# Fitting an antibody to a bacterial sulfur carrier

The most distinctive residue at this site has no side chain: it is the glycine at the very end of the target. That target is the sulfur carrier subunit of bacterial molybdopterin synthase, and the site runs from its flexible tail across neighbouring strands and loops.

Target sequence: MNAKVRVLFFGRLKDVTGLEEIYISDVKDVESLKKLLFVKFPKLSQEKFSVAINYEIIFGNENLKDNDEIALIPPVSGG

Starting antibody Fv: VH: EVQLQQSGAELVRPGALVKLSCKASGFTITDLAIHWVKQRPEQGLEWIGWIDLDDGETIYDPRFRGKASITADTSSNTAYLQLSSLTSEDAAVYYCATVYMSEEVLRDYWGQGTTLTVSA VL: DIQMTQSPSSLFASLGGKVTITCKASQDVDFELAWFQHKPGKGPRLLIHYAFIRLPGIPSRFSGSGSGRDYSFSISNLEPEDIATYYCLQQNKVGTFGGGTKLEIK

This is the structural model for those sequences.
């Protein structure tokens, strides 16, 4: 199943992408989403971050559903 | 195993200086910032400052400038909190803490706390 | 210097109920705000990062909301283990804790 999701960038990732959010269509899971985002934002592939689905941090790869909100959360730096 | 191990309780005299330690084990140095937090039962939690163990950069709450000095020894992955000119207001439990990302999962880690007692 | 005003300072609530705690910053903190739980005799515990994001293992009955200067934290379906003091922390350049909210459950 391919989904349309809202991706949210926090902290330094807003500067890396130039965006606070982006909508991505036609993705099925977190790993596919990451690959698409790294193509769109090459510098993002050099960043370290956690992924949260609907405000809960996840482990590994999970399937995505329509209207999921996916947050990319950088390591805490500067406090 | 990832953990923060703090030095033992301290009993010191007013006006003295004390240096508390926080040893980080199981972490990589490159993403590790150690925060220091002061806890008194009636005053709650107070954030003191942090240090990046990679480059030694520090940031302090202005209320602790002149009181607190945060340093680190990268060879031993140990952060230090030095408190000077001690008064009864400095008697507290001091925690070190970090929010660290391992295998793309963000977690908080806390030392066990160090009790500082200041007595005449 | 960012100041954090947390309210209320204490709460009484019933098991199974819901409480809401607020923190107001003196300036826009752009979601750089966290919520902590602190129980006597234990170290603090981070519950929510970046205003909304629960850490691993934190139940969904804990939630955060807000933007700009105004942030809220709620606990629904209150359980006995939720008896604790709760703090917000703004995490911009310098960290600043709110004054805390002591939660008691009848």
């Amino acid at each position: 199943m391919n989904a349309k999701v809202r991706v949210l960038f926090f902290g330094r990732l807003k500067d890396v992408t130039g965006l606070e959010e982006i909508y991505i269509s036609d993705v099925k899971d977190v790993e596919s989403l990451k690959k698409l985002l790294f193509v769109k934002f090459p510098k993002l592939s050099q960043e370290k971050f956690s992924v949260a689905i609907n405000y809960e941090i996840i482990f590994g790869n999970e399937n995505l559903k329509d209207n999921d909100e996916i947050a990319l959360i950088p390591p805490v730096s500067g406090g | 195993e990832v953990q923060l191990q703090q030095s033992g309780a301290e009993l010191v005299r007013p006006g003295a200086l004390v240096k508390l330690s926080c040893k980080a084990s199981g972490f990589t140095i490159t993403d590790l910032a150690i925060h220091w937090v002061k806890q008194r039962p009636e005053q709650g939690l107070e954030w003191i400052g942090w240090i990046d163990l990679d480059d030694g950069e520090t940031i302090y709450d202005p209320r602790f400038r002149g009181k607190a000095s945060i340093t680190a020894d990268t060879s031993s992955n140990t952060a230090y909190l030095q408190l000077s000119s001690l008064t009864s207001e400095d008697a507290a439990v001091y925690y070190c803490a970090t929010v660290y990302m391992s295998e793309e999962v963000l977690r908080d880690y806390w030392g066990q706390g160090t009790t500082l007692t200041v007595s005449a | 210097d960012i100041q954090m005003t947390q309210s209320p300072s204490s709460l009484f609530a019933s098991l199974g109920g819901k409480v809401t705690i607020t923190c107001k910053a003196s300036q826009d903190v752009d979601f750089e705000l966290a919520w902590f739980q602190h129980k006597p005799g234990k170290g603090p515990r981070l519950l929510i990062h970046y205003a909304f994001i629960r850490l691993p293992g934190i139940p969904s009955r804990f939630s955060g909301s807000g933007s700009g200067r105004d942030y809220s934290f709620s606990i629904s379906n209150l359980e006995p283990e939720d008896i604790a003091t709760y703090y917000c922390l703004q995490q911009n350049k310098v960290g600043t804790f709110g004054g805390g909210t002591k939660l008691e459950i009848k």

Every structure and every effect on binding described here is computed, not measured. HC and LC mark the antibody's heavy and light chains, each numbered sequentially, and residues without a chain label belong to the target. Each round alters the template, meaning the best design so far.

## Round 1: HC p.Val105Trp and LC p.Tyr50Met

HC Val105, in CDR-H3, rests against Phe59. LC Tyr50, in CDR-L2, covers Phe10, Gly11, Ile73 and Pro74. Is this variant predicted to bind worse than the template?

Result: Yes, far worse. No reliable bound structure emerges. Tryptophan may crowd Phe59, or methionine may be a poor substitute for a flat ring, but the effects cannot be separated.

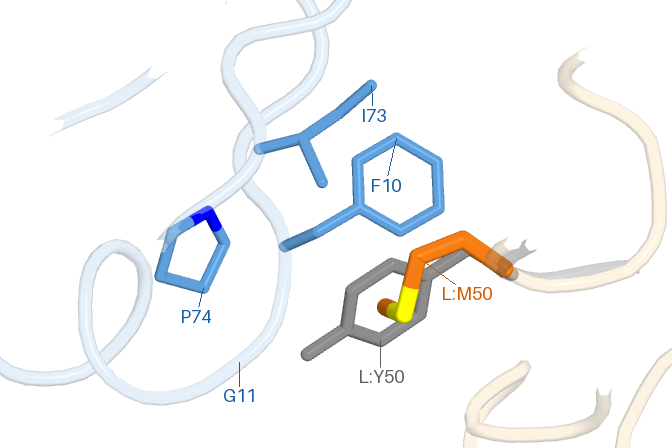
LC p.Tyr50Met, with the old side chain in gray, the new one in orange, and target Phe10, Gly11, Ile73 and Pro74 in blue. The close-ups each come from a single predicted structure, whose polar contacts are dashed; the text counts only contacts that most of the models share.

## Round 2: HC p.Asp31His and HC p.Ile59Glu

HC Asp31, in CDR-H1, forms a salt bridge with Lys48, while HC Ile59, in CDR-H2, makes no lasting contact. How do these substitutions change predicted binding?

Result: They erode it. Neither new residue holds the target, and CDR-H3 loses contacts with Ser50 and Phe59. Losing the salt bridge is a plausible cause, though the added glutamate could contribute.

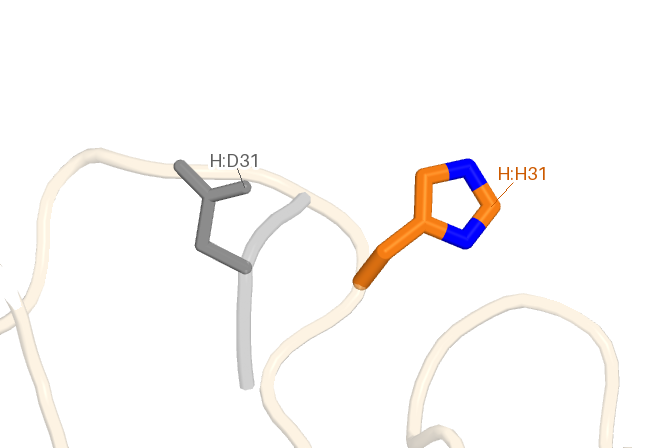
HC p.Asp31His, with the old binder laid onto the new pose and no target residue near enough to draw.

## Round 3: HC p.Trp50Phe, HC p.Ile59Leu and LC p.Phe52Val

HC Trp50, in CDR-H2, lies against Gly78 and Gly79 and hydrogen-bonds to the Gly78 backbone. HC Ile59 has no stable partner, and LC Phe52, in CDR-L2, touches Tyr55. Is this variant worth pursuing?

Result: Not for binding, which is predicted to stay about the same. HC Phe50 lacks the hydrogen-bond donor and lets go of the tail, and HC Leu59 stays uninvolved. LC Val52 reaches both Phe10 and Tyr55, so gains and losses may cancel.

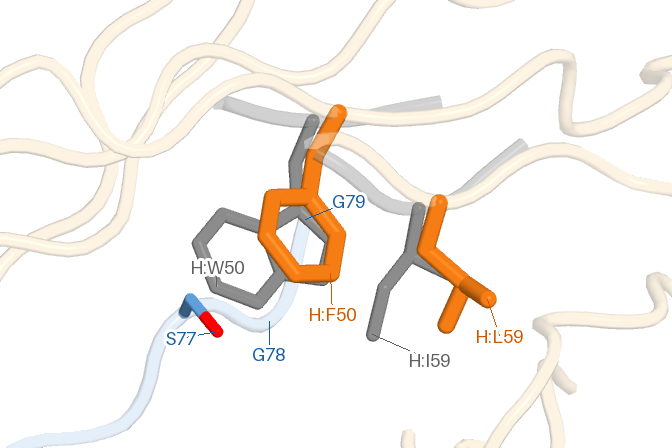
HC p.Trp50Phe and HC p.Ile59Leu, shown with Ser77, Gly78 and Gly79.

## Round 4: HC p.Val99Glu and LC p.Phe52Ile

HC Val99, in CDR-H3, meets Val76, and LC Phe52 leans on Tyr55. What is the net effect of replacing both?

Result: A net gain in predicted binding, and this becomes the template. HC Glu99 only grazes Val76, while LC Ile52 keeps Tyr55. LC Phe31 now meets Phe10 and LC Gln91 meets Val76, although contacts with Ile57 and Phe59 are lost. The light chain may sit better, but neither substitution can claim sole credit.

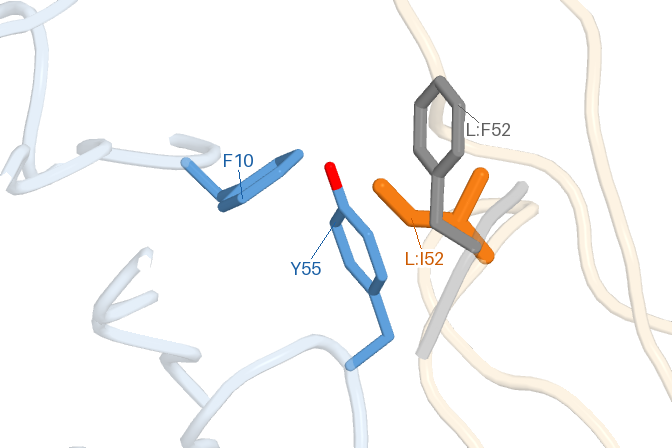
LC p.Phe52Ile beside Phe10 and Tyr55.

## Round 5: LC p.Ile52Tyr

LC Ile52 sits against Tyr55. Is a tyrosine here bad news for binding?

Result: Yes, binding is predicted to weaken. LC Tyr52 still touches Tyr55 and HC Leu106 gains Pro75, but LC Phe31 loses Phe10. A bulky ring here may keep its neighbour from settling against the target.

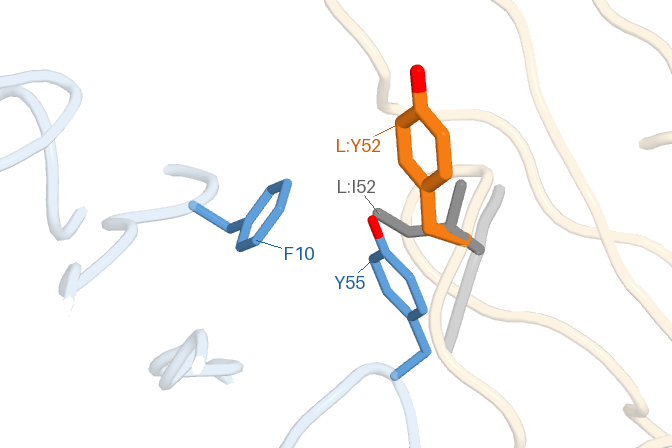
LC p.Ile52Tyr beside Phe10 and Tyr55.

## Round 6: LC p.Phe31Leu, LC p.Arg54Ile and LC p.Pro56Met

LC Phe31, in CDR-L1, touches Phe10. In CDR-L2, LC Arg54 pairs backbone to backbone with Tyr55 and forms a salt bridge with Glu56, while LC Pro56 covers Ile57 and Phe59. Is this variant expected to bind worse?

Result: No, it is roughly equivalent. LC Leu31 hardly reaches Phe10, but LC Met56 adds Ile58. LC Ile54 trades the salt bridge for packing against Glu56 and bonds to the backbones of Tyr55 and Ile57. Such bonds need no particular side chain, which may explain the tolerance.

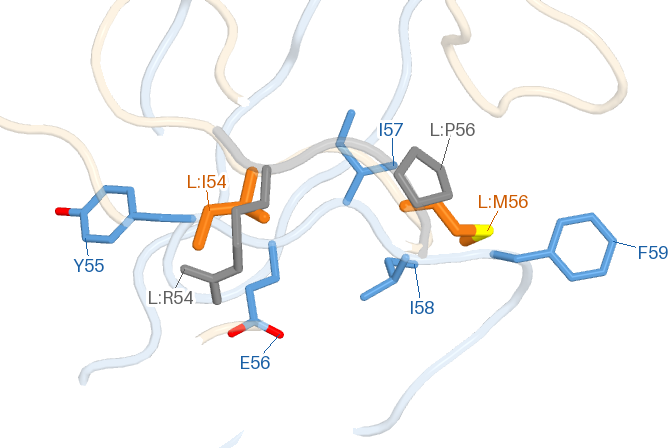
LC p.Arg54Ile and LC p.Pro56Met along the stretch from Tyr55 to Phe59.

## Round 7: LC p.Lys93His

LC Lys93, in CDR-L3, has no persistent contact with the target. What does histidine do to predicted binding?

Result: It boosts it, and the template is updated. LC His93 merely brushes Gly78 and Gly79. However, LC Glu32 now touches Val76 and hydrogen-bonds to both the backbone and side chain of Ser77, while HC Trp50 and HC Met101 give up some packing. The benefit looks indirect: removing the lysine's charge may free LC Glu32 to hold the tail.

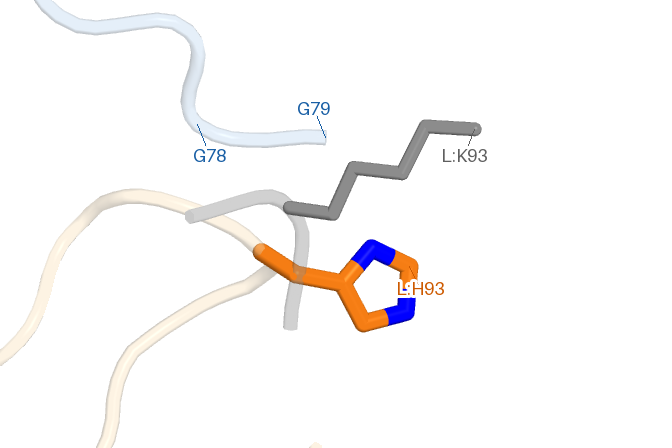
LC p.Lys93His near Gly78 and Gly79.

## Round 8: HC p.Ala33Pro, HC p.Glu104Asp and LC p.Ile53Tyr

HC Ala33, in CDR-H1, has no regular partner. HC Glu104, in CDR-H3, forms a salt bridge with Lys34 and a backbone hydrogen bond to Ser50. LC Ile53, in CDR-L2, contacts Ala52, Tyr55, Ile57 and Ile73. Is this variant worth pursuing?

Result: Yes, it is predicted to bind better and becomes the template. Neither HC Pro33 nor HC Asp104 holds the target. LC Tyr53 keeps the isoleucine's partners and adds Phe10 and Ala71, while LC His49 gains Ile57 and LC Asn92 bonds to the Gly78 backbone. The ring plausibly fills this hydrophobic patch better, though this round cannot isolate its contribution.

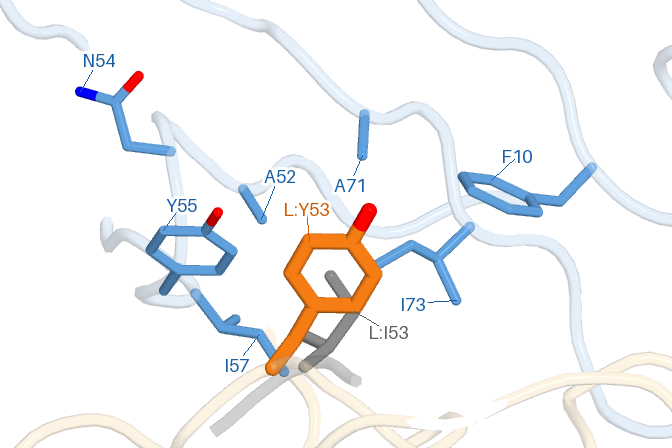
LC p.Ile53Tyr among Phe10, Ala52, Tyr55, Ile57, Ala71 and Ile73.

## Round 9: HC p.Tyr100Gly, HC p.Asp104Glu and LC p.Tyr53Arg

HC Tyr100 and HC Asp104, both in CDR-H3, make no lasting contacts, whereas LC Tyr53 spans the hydrophobic patch. What is the net effect of changing all three?

Result: A large net loss in predicted binding, with no dependable model of the complex. Burying arginine's charge among nonpolar residues is probably costly, and glycine could also loosen CDR-H3.

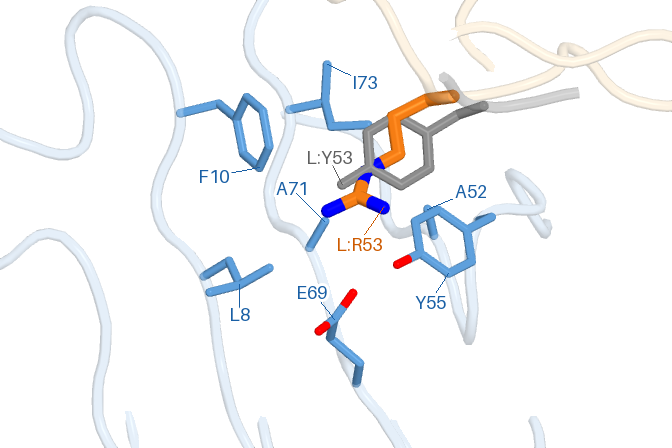
LC p.Tyr53Arg with target residues including Leu8, Phe10, Tyr55, Glu69 and Ile73.

## Round 10: LC p.Tyr53Ile and LC p.Gln91Leu

LC Tyr53 covers the patch, reaching Phe10 and Ala71. LC Gln91, in CDR-L3, touches Val76 and pairs with the Gly78 backbone. Is this pair of substitutions bad news?

Result: Yes, predicted binding falls sharply. LC Ile53 misses Phe10 and Ala71, and LC Leu91 keeps only Val76. LC Glu32 releases the tail, which gains contacts with HC Trp50 and HC Glu99. Poorer filling of the patch, the shifted tail, or both could be responsible.

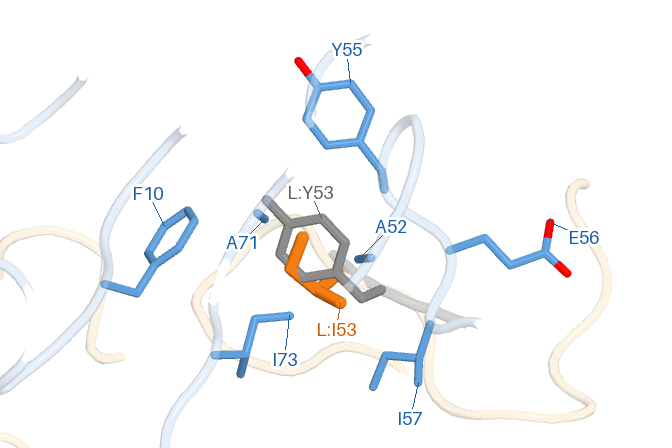
LC p.Tyr53Ile with Phe10, Ala52, Tyr55, Ile57, Ala71 and Ile73.

## Round 11: HC p.Thr58Ile and LC p.Tyr53Ile

HC Thr58, in CDR-H2, does not engage the target, while LC Tyr53 sits on the patch. Is this variant predicted to bind worse?

Result: Yes, much worse. HC Ile58 makes no stable contact, and LC Ile53 again falls short of Phe10 and Ala71. Nearby, LC His49 and LC Arg54 lose packing against Ile57 and Tyr55, respectively. Suspicion falls on the substitution shared with round 10.

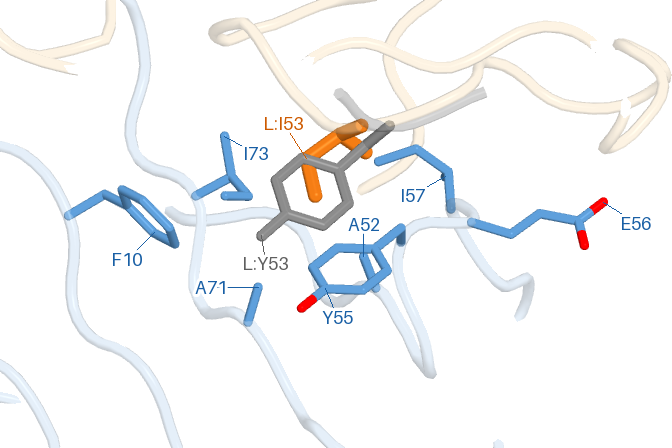
LC p.Tyr53Ile shown with Phe10, Tyr55, Ile57, Ala71 and Ile73.

## Round 12: HC p.Met101Val, LC p.Phe31Leu and LC p.Tyr53Ile

HC Met101, in CDR-H3, rests on Pro75, and both LC Phe31 and LC Tyr53 touch Phe10. How does replacing them change predicted binding?

Result: It erodes it severely. HC Val101 keeps Pro75 and adds Phe49, but LC Leu31 only skims Phe10 and LC Ile53 misses it. LC Glu32 also loses the tail. Since LC Leu31 was tolerated in round 6, the missing tyrosine is again the leading suspect.

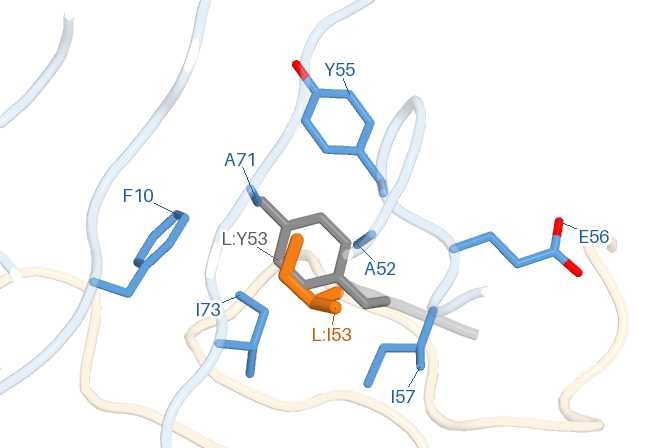
LC p.Tyr53Ile alongside Phe10, Ala52, Tyr55, Ala71 and Ile73.

## Round 13: LC p.Gln91Leu

LC Gln91 contacts Val76 and the Gly78 backbone. Is leucine worth pursuing on its own?

Result: Not for binding, as the prediction is essentially unchanged. LC Leu91 preserves both interactions, which evidently need no side-chain amide. This points to LC p.Tyr53Ile as the main cause of the loss in round 10.

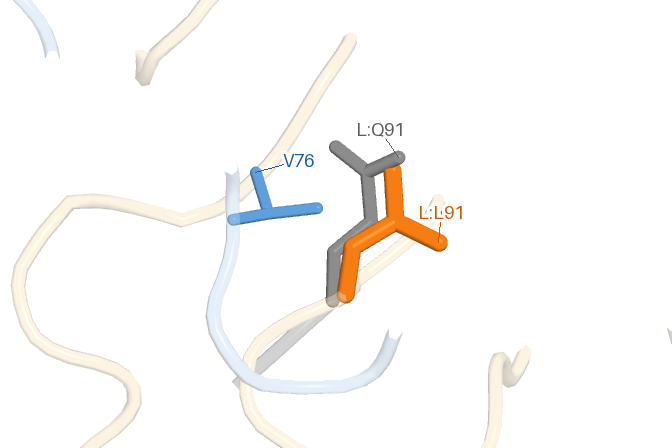
LC p.Gln91Leu next to Val76.

## Round 14: HC p.Asp104Glu

HC Asp104 has no steady partner on the target. What is the net effect of lengthening it to glutamate?

Result: No appreciable effect on predicted binding. HC Glu104 lightly brushes Ile58 and Phe59 without recovering the Lys34 salt bridge. This position therefore seems unlikely to explain either the gain in round 8 or the loss in round 9.

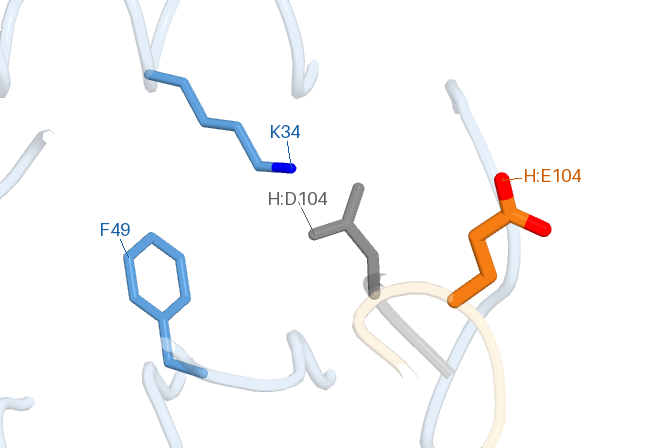
HC p.Asp104Glu shown with Lys34 and Phe49.

## Round 15: LC p.Asn92His

LC Asn92, in CDR-L3, makes a backbone hydrogen bond with Gly78. Is histidine here bad news?

Result: No, it is neither good nor bad for predicted binding. LC His92 loses that bond and only grazes Ser77 and Gly78, and HC Val105 slips off Phe59. Other contacts with the tail may be enough to hold it.

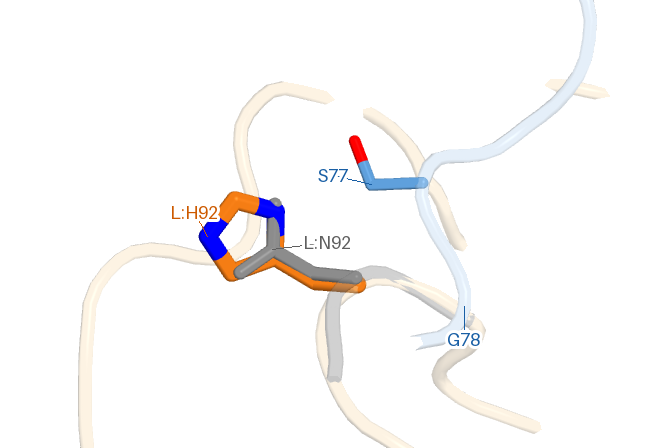
LC p.Asn92His near Ser77 and Gly78.

## The best design

The round 8 design is the overall best, with a confidently modelled interface and far better predicted binding than the start. It carries HC p.Ala33Pro, p.Val99Glu and p.Glu104Asp, together with LC p.Phe52Ile, p.Ile53Tyr and p.Lys93His.

Final sequence: VH: EVQLQQSGAELVRPGALVKLSCKASGFTITDLPIHWVKQRPEQGLEWIGWIDLDDGETIYDPRFRGKASITADTSSNTAYLQLSSLTSEDAAVYYCATEYMSEDVLRDYWGQGTTLTVSA VL: DIQMTQSPSSLFASLGGKVTITCKASQDVDFELAWFQHKPGKGPRLLIHYAIYRLPGIPSRFSGSGSGRDYSFSISNLEPEDIATYYCLQQNHVGTFGGGTKLEIK

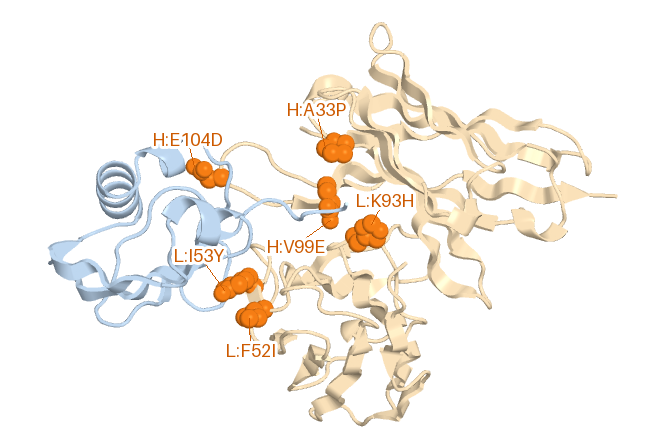
The whole final complex, with the target in pale blue, the binder in pale orange and the side chains that differ from the start as orange spheres.

## What this target wants

The predictions favor an interface led by the light chain, with a broad aromatic ring on the hydrophobic patch around Phe10, Ala71 and Ile73. LC Tyr53 has the strongest support, since every variant replacing it is predicted to bind far worse, although it is never changed alone. LC Tyr50 and LC Phe31 add rings against Phe10, while compact LC Ile52 suits Tyr55.

At the tail, the models favor hydrogen bonds: LC Glu32 holds Ser77, and the backbones of LC Gln91, LC Asn92 and LC Val94 meet Gly78. Histidine is preferred to lysine at LC position 93. Around the edges, LC Asp30 pairs with Lys14, LC Arg54 bonds to the Tyr55 and Ile57 backbones, and HC Met101 and HC Val105 supply nonpolar contact with Pro75 and Phe59.

The predictions argue against isoleucine or arginine at LC position 53, tyrosine at LC position 52, and the substitution pairs of rounds 1 and 2. They leave room for variation at LC positions 91 and 92, and accept either acidic residue at HC position 104.